The target is an Immunity protein 35 domain-containing protein from Streptomyces, possibly a single domain of it.

Target sequence: MLSKEEALDFAAALLRRVYPEKTDSLVMVPEKCVEYAYGWAIAFDWKEHIETGDWLLSPITSVVIVPHDGGKAHFPPSVLPVDDYMHRRASGDWPPKE

Starting nanobody (VHH), numbered sequentially along the chain: QVQLAESGGGLVQAGGSLRLSCAASGRTDSISAMGWFRQAPGKERDFVAGIRVSDGSTYYADSVKGRFTITRDNYKNTLYLQMDSLKPEDTAVYYCKGRVIYGSHGFSYHVWGQGTLVTVSS

The two are predicted to dock like this:
């Protein structure tokens, strides 16, 4: 089972890799992070969005999934609410039937 | 999930008018903001106009202020862009964009439509 602090570190590493040009803008948001049976949903934001309130400067997706099972940190699918995705992964009901 | 589909593009003479529509489908009650962007050939995608759903506040790029009007029909979940006094430099593919906030914890993502072409002839 990953701690919140460990999950934040894994998520930040993914975000720096995916958005290397935004490393200085990255702000982790521990107070919005949520633990599920499958893993952590880790919230983040961009400094520019926080400073201005301009939604156009907000992240394209504001959450990273960090599995408890040792799987890679990743972005959730946009087709499902995060709760639904995390429950499906925990129950082994993933990927969805075509 | 939210899908956006633009329509209403076409060919119009300079000085004319055109109205674009962006129909939202899916979990549309989760949309927090919407906007229009445009991309002229060989250029980056530029902001045109936006609306915040919570209070209806609107905002515009300087280049379109006074000529373009953004509105949203909450019942139909459709975003509109009324474009008046069109100029050749308004020629572009126009894209609808939305920000979706979902779940009790407030996670968010952006979504784009596929675009609609507007050509303004001189």
């Amino acid at each position: 089972m990953l701690s919140k602090e460990e999950a934040l570190d894994f998520a930040a590493a993914l975000l720096r890799r995916v958005y290397p040009e935004k490393t200085d803008s990255l702000v982790m948001v521990p107070e919005k992070c949520v633990e599920y049976a499958y893993g952590w949903a880790i919230a983040f934001d961009w400094k520019e969005h926080i400073e201005t309130g301009d939604w156009l400067l907000s992240p394209i997706t504001s959450v990273v999934i960090v599995p408890h099972d040792g799987g890679k940190a990743h972005f959730p699918p946009s087709v499902l609410p995060v709760d639904d995705y995390m429950h499906r992964r925990a129950s082994g009901d993933w990927p969805p039937k075509e | 999930q939210v899908q956006l589909a633009e329509s209403g593009g076409g060919l119009v003479q300079a000085g004319g008018s055109l109205r674009l529509s962006c129909a939202a489908s899916g979990r549309t009650d989760s949309i927090s903001a919407m906007g229009w962007f445009r991309q002229a050939p060989g250029k980056e995608r530029d902001f045109v106009a936006g609306i915040r759903v919570s209070d209806g506040s609107t905002y515009y790029a300087d280049s379109v202020k006074g000529r373009f009007t953004i509105t949203r029909d909450n019942y139909k979940n459709t975003l509109y862009l009324q474009m008046d006094s069109l100029k050749p430099e308004d020629t572009a593919v126009y894209y609808c964009k939305g920000r979706v906030i979902y779940g009790s914890h407030g996670f968010s993502y952006h979504v784009w439509g596929q675009g609609t072409l507007v050509t303004v002839s001189s």

All structures and binding outcomes here are computational predictions, and none comes from an assay.

## Round 1: G35A

The first mutation is G35A, in the binder's CDR1, where the glycine only grazes the target's W55. Its predicted effect on binding is favorable, and the variant becomes the parent sequence.

The new methyl group rests against W55, probably filling a small gap beside the indole ring. The binder's R99 loses its hydrogen bond to target S58 in this model, but the trade appears worthwhile.

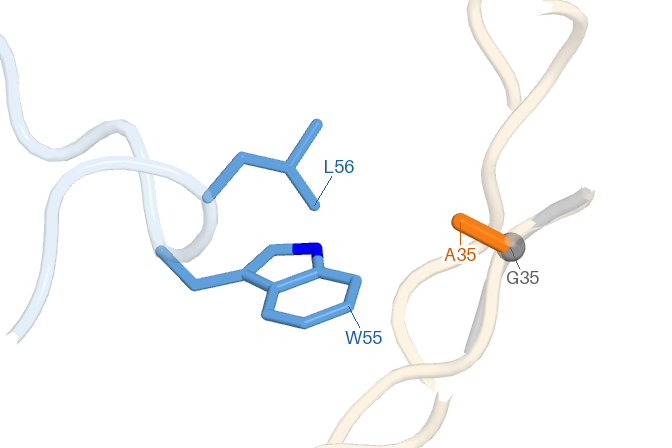
G35A beside target W55 and L56, with the old side chain gray, the new one orange and target residues blue. In every panel, a dashed line is a polar contact in that particular model; only those that persist from model to model count as bonds in the text.

## Round 2: S108I

S108, in CDR3, pairs backbone to backbone with target S62 and makes further hydrogen bonds to that residue. Predicted affinity for the S108I variant goes down sharply, so the parent sequence stays.

The variant cannot be placed on the target with confidence. Isoleucine removes the hydroxyl and branches right next to the main chain, which may crowd a spot where the backbones must approach closely.

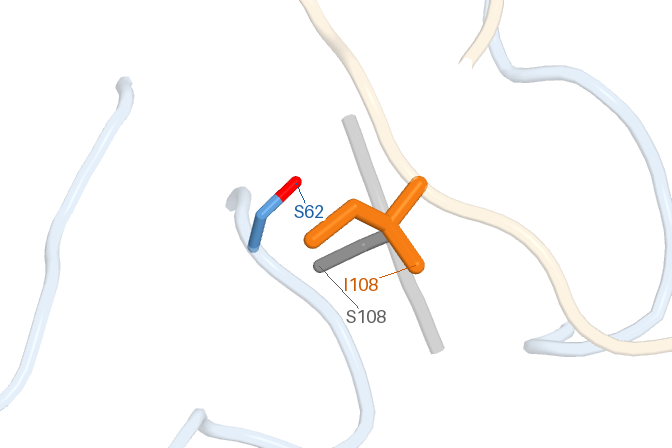
S108I and target S62.

## Round 3: A35G/R52E/S108W

Binder A35 lies against target W55, R52 in CDR2 hydrogen-bonds to the backbone of target G53, and S108 pairs with target S62. The affinity of A35G/R52E/S108W is estimated to be lower than that of the parent sequence, which is retained.

G35 and E52 only brush W55, and the bond to G53 is gone. W108 keeps the S62 pairing, spreads over target D45, H49, S58 and P59, and bonds to the P59 backbone. Binder Y102 also gains contacts, while H110 loses its packing against P59. Undoing G35A plausibly contributes to the loss, though the mutations cannot be separated. Evidently position 108 can hold a large residue without destroying the modelled pose.

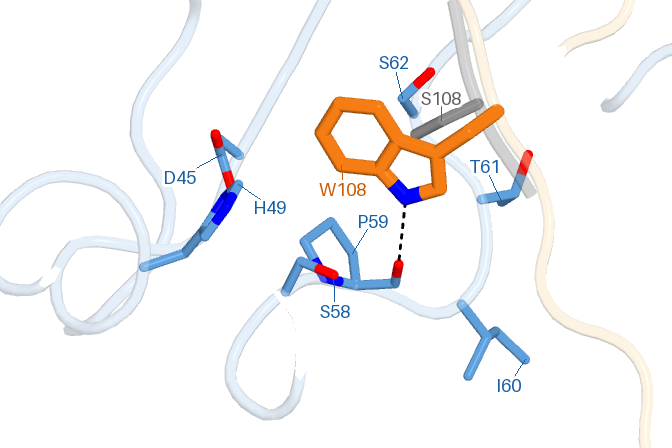
S108W with target D45, H49 and the stretch from S58 to S62.

## Round 4: F107W

F107, in CDR3, sits in a hydrophobic patch formed by target V34, A41, V63 and V82. Here's my read on F107W: probably a gain in affinity. It joins G35A in the parent sequence.

Tryptophan keeps those contacts, reaches target Y36 and hydrogen-bonds to the backbone of target K32. The larger ring likely covers the patch more fully, and its indole NH offers a donor that phenylalanine lacks.

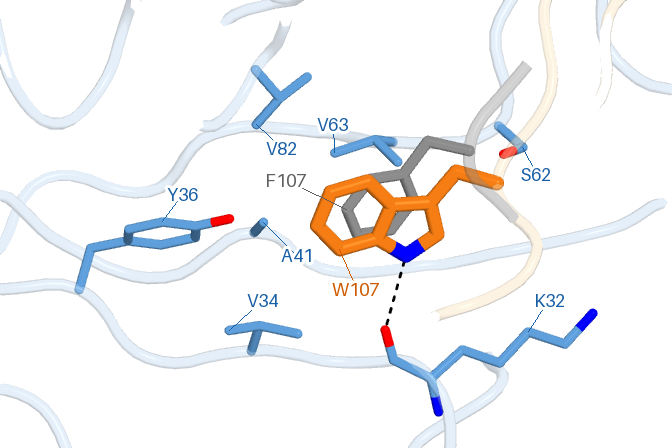
F107W among target K32, V34, Y36, A41, V63 and V82.

## Round 5: R99F

In the current parent sequence, R99 of CDR3 lies along target W55 and again hydrogen-bonds to target S58. Following R99F, the complex shows impaired predicted binding, and the mutation is set aside.

Phenylalanine touches both W55 and S58 but cannot make the hydrogen bond. The bond from binder Y59 to W55 also disappears. In this background, the ring seems not to repay those polar losses.

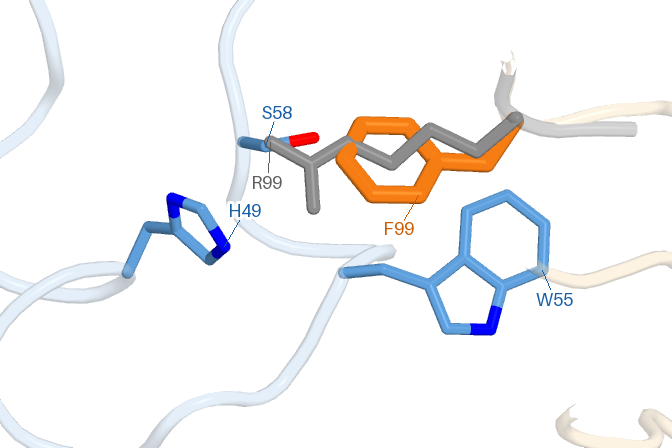
R99F near target H49, W55 and S58.

## Round 6: Y59M/R99V/H105Y

Binder Y59, in CDR2, hydrogen-bonds to target W55. In CDR3, R99 contacts target W55 and S58, and H105 rests on target V34. The predicted effect of Y59M/R99V/H105Y is strongly detrimental, leaving the parent sequence unchanged.

Y105 still meets V34 and V99 still meets W55, while M59 touches target L56 instead. The hydrogen bonds from positions 59 and 99 are gone, as is binder K97's contact with W55. I suspect the weakened hold around W55, although no single mutation can be blamed.

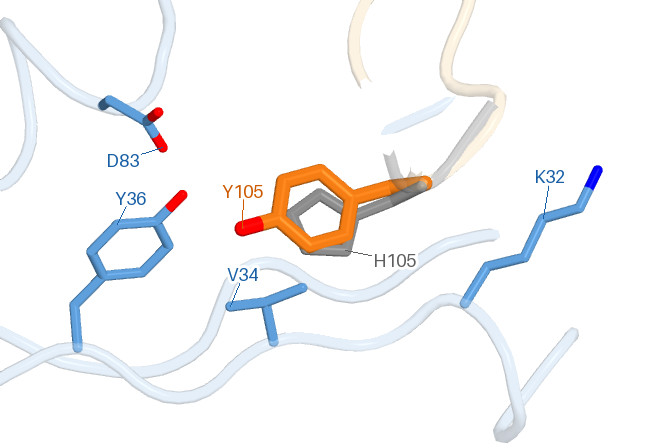
H105Y with target K32, V34, Y36 and D83.

## Round 7: W107I

Binder W107 covers the target patch around V34 and V63 and bonds to the K32 backbone. With W107I, predicted affinity falls steeply, and tryptophan stays.

No reliable binding mode emerges. Isoleucine is hydrophobic, but it probably cannot span the surface that the flat ring of phenylalanine or tryptophan covers.

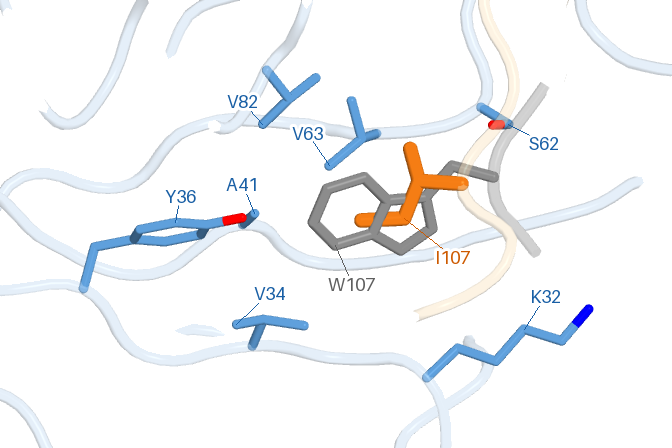
W107I and the target patch including K32, V34, A41, V63 and V82.

## Round 8: H110M

H110, in CDR3, hydrogen-bonds to target S58 and the P59 backbone, nestles against P59 and I60, and pairs its main chain with I60. The H110M variant's affinity is estimated to be far below that of the parent sequence, so it is dropped.

Methionine preserves the I60 pairing and touches target W55 and I60, but the bonds to S58 and P59 vanish, along with binder Y59's bond to W55. This target loop seems to need the imidazole's polar nitrogens, which nonpolar packing cannot replace.

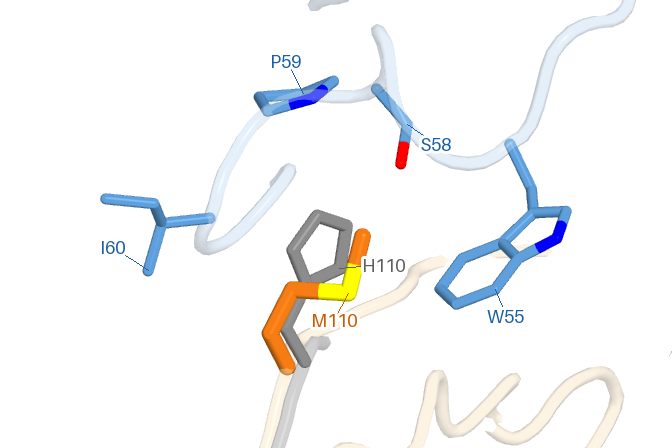
H110M with target W55, S58, P59 and I60.

## Round 9: A35I/G98K/H105F

Binder A35 contacts target W55, G98 in CDR3 just skims it, and H105 lies on target V34. My read on A35I/G98K/H105F is a probable large loss in affinity, and the parent sequence stands.

The model finds no convincing complex, so there are no new contacts to inspect. Putting bulky residues at two small positions near W55 could crowd that site or distort the binder. The part played by H105F is unknown.

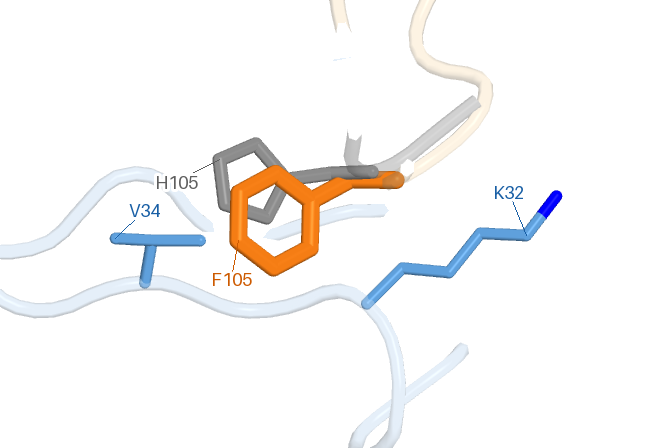
H105F beside target K32 and V34.

## Round 10: A33V/Y102Q/Y109I

A33, in CDR1, touches target W55, while the CDR3 tyrosines Y102 and Y109 rest on target V82 and T61, respectively. Following A33V/Y102Q/Y109I, modelled binding is severely impaired, and none of these is kept.

V33 still touches W55, Q102 bonds to the V82 backbone, and I109 contacts target S78 instead of T61. Binder F47 gains contact with W55, but Y59, K97 and R99 all lose theirs. The valine may displace W55 from its usual seat, though removing two aromatic rings could matter as much.

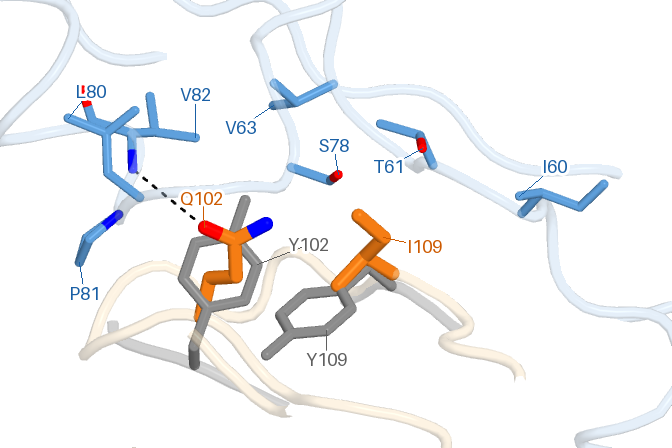
Y102Q and Y109I near target I60, T61, S78, P81 and V82.

## Round 11: W107M

This mutation returns to binder W107, with its hydrophobic contacts and its bond to the target's K32 backbone. The predicted effect of W107M is highly unfavorable, so the parent sequence keeps tryptophan.

As with isoleucine, no trustworthy pose is found. Since neither a branched nor a flexible nonpolar chain serves here, the patch appears to call for a broad aromatic ring.

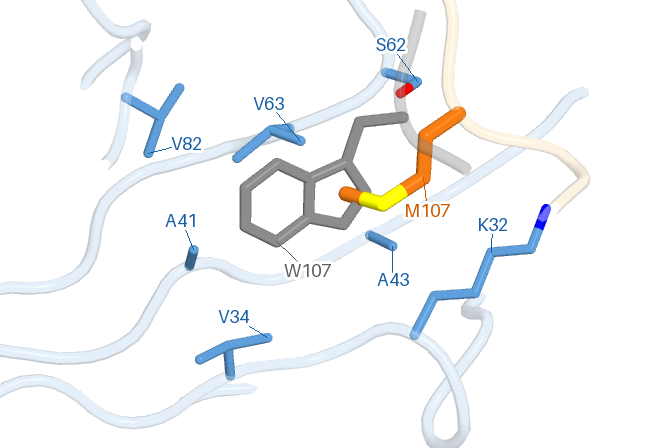
W107M, laid onto the earlier design's pose, with target K32, V34, A41, A43, V63 and V82.

## Round 12: H110V

Binder H110 grips the target loop from S58 to I60 through both side chain and backbone. Predicted affinity for H110V drops a long way, and histidine is retained.

This time the binder has no dependable placement at all. Valine lacks the polar atoms, as methionine did, and has less reach, which supports the idea that histidine's hydrogen bonds help anchor CDR3.

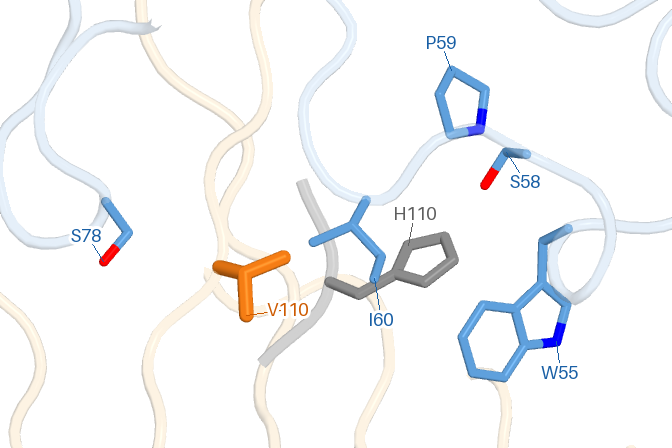
H110V with target W55, S58, P59, I60 and S78.

## Round 13: K97Q

K97, at the base of CDR3, lies against target W55. The K97Q variant's affinity is estimated to be much lower than that of the parent sequence, which carries on unaltered.

Glutamine hardly reaches W55, and binder Y59 loses its hydrogen bond to that residue, while R99 adds some packing against target S58. Lysine's long chain probably supports the indole, and its charge may add a cation–π attraction.

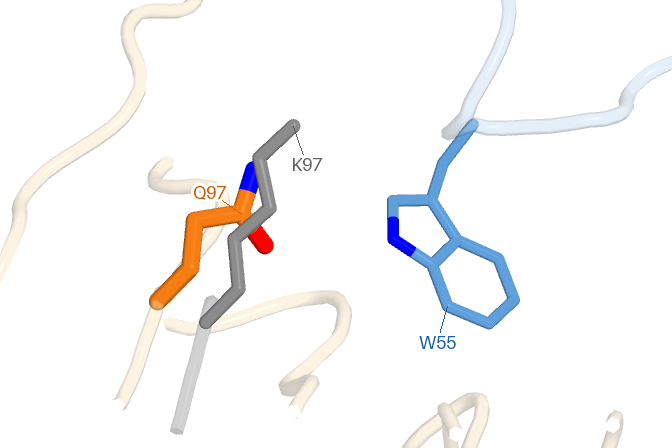
K97Q and target W55.

## Round 14: M34Q/R52I/R99F

M34, in CDR1, makes only glancing contact with target W55. Binder R52 bonds to the backbone of target G53, and R99 engages target W55 and S58. I read M34Q/R52I/R99F as a probable gain in affinity, and all three enter the parent sequence.

Q34 and I52 scarcely touch W55, F99 lies against it, and both arginines' hydrogen bonds are gone. Binder H110 gains a bond to the W55 backbone, and Y59 keeps the bond it lost in round 5. Because R99F alone was unfavorable, one or both companion mutations must matter. They may let W55 settle better, but their sparse contacts do not explain how.

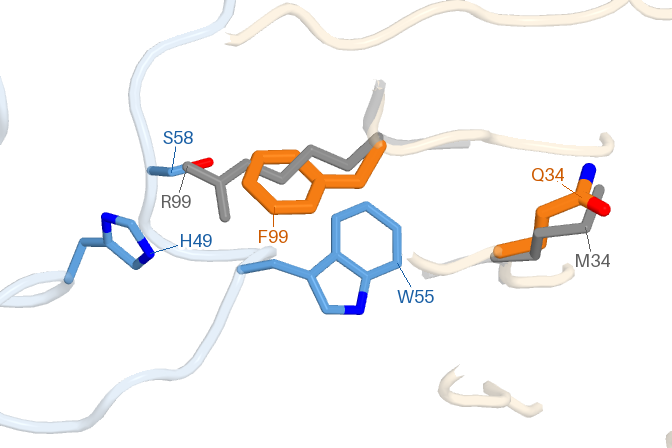
R99F and M34Q with target H49, W55 and S58.

## Round 15: A33I/Y59E/Y102N

Binder A33 touches target W55, Y59 hydrogen-bonds to it, and Y102 rests on target V82. Following A33I/Y59E/Y102N, predicted binding is weaker, and the parent sequence is kept.

I33 maintains contact with W55, but E59 and N102 have no stable partners on the target. Binder F47 comes off target L56, and H110 loses its new bond to W55. The shorter polar residues probably cannot reach where the tyrosines did, though the isoleucine may share the blame.

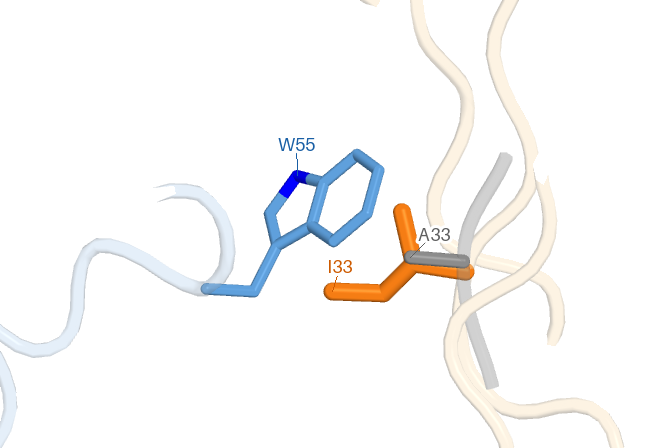
A33I beside target W55.

## Round 16: G98R/S108T/Y109W

Binder G98 is at the fringe of target W55, S108 pairs with target S62, and Y109 lies on target T61. The predicted effect of G98R/S108T/Y109W is very detrimental, and the variant is discarded.

No credible pose results, and the cause is not isolated. Still, threonine branches near the backbone as isoleucine did in round 2, and arginine puts a long cation at position 98 as lysine did in round 9. Either could be disruptive, and Y109W cannot be judged separately.

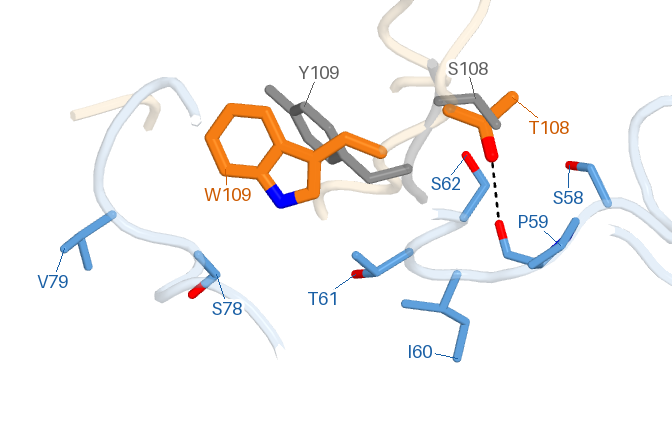
Y109W and S108T along target S58 to S62, with S78 and V79.

## What this target wants from a binder

The best design is the round 14 variant, carrying M34Q/G35A/R52I/R99F/F107W. It has a confidently modelled interface and is predicted to bind far better than the starting nanobody.

Final sequence: QVQLAESGGGLVQAGGSLRLSCAASGRTDSISAQAWFRQAPGKERDFVAGIIVSDGSTYYADSVKGRFTITRDNYKNTLYLQMDSLKPEDTAVYYCKGFVIYGSHGWSYHVWGQGTLVTVSS

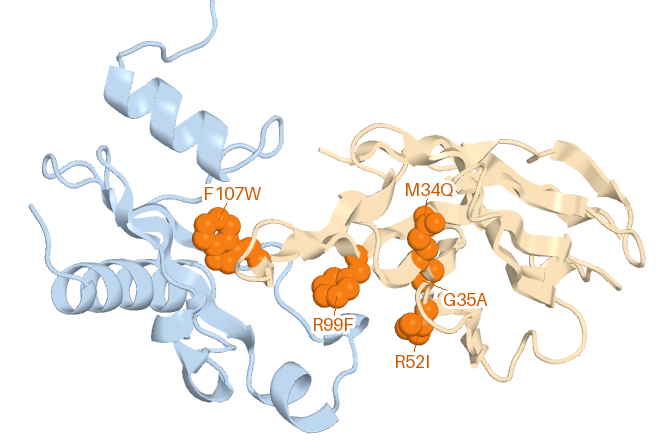
The final complex, with the target pale blue, the binder pale orange and side chains that differ from the start as orange spheres.

The predictions favor a close-fitting seat for target W55, built from small residues at binder positions 33 and 35, lysine at 97 and a hydrogen-bonding tyrosine at 59. Every variant that lost the Y59 bond fared worse. Phenylalanine at 99 is favored only alongside M34Q/R52I. Framework residues F37 and F47 cover target L56, and the binder's Q1 meets target S78 to L80, though these positions were never varied.

On the target's V34, A41, V63 and V82 patch, the models prefer a large aromatic at binder position 107, ideally tryptophan with its bond to the K32 backbone. Along target S58 to S62, they favor backbone pairing from serine at 108 and histidine at 110, whose side chain adds polar anchoring. Binder Y102, H105 and Y109 supply flanking contacts, but were changed only in combinations.

The clearest things to avoid, by these predictions, are aliphatic residues at 107 or 110, isoleucine at 108 and glutamine at 97. More tentatively, the models disfavor threonine at 108, added bulk at 33, 35 or 98, and loss of the interface tyrosines.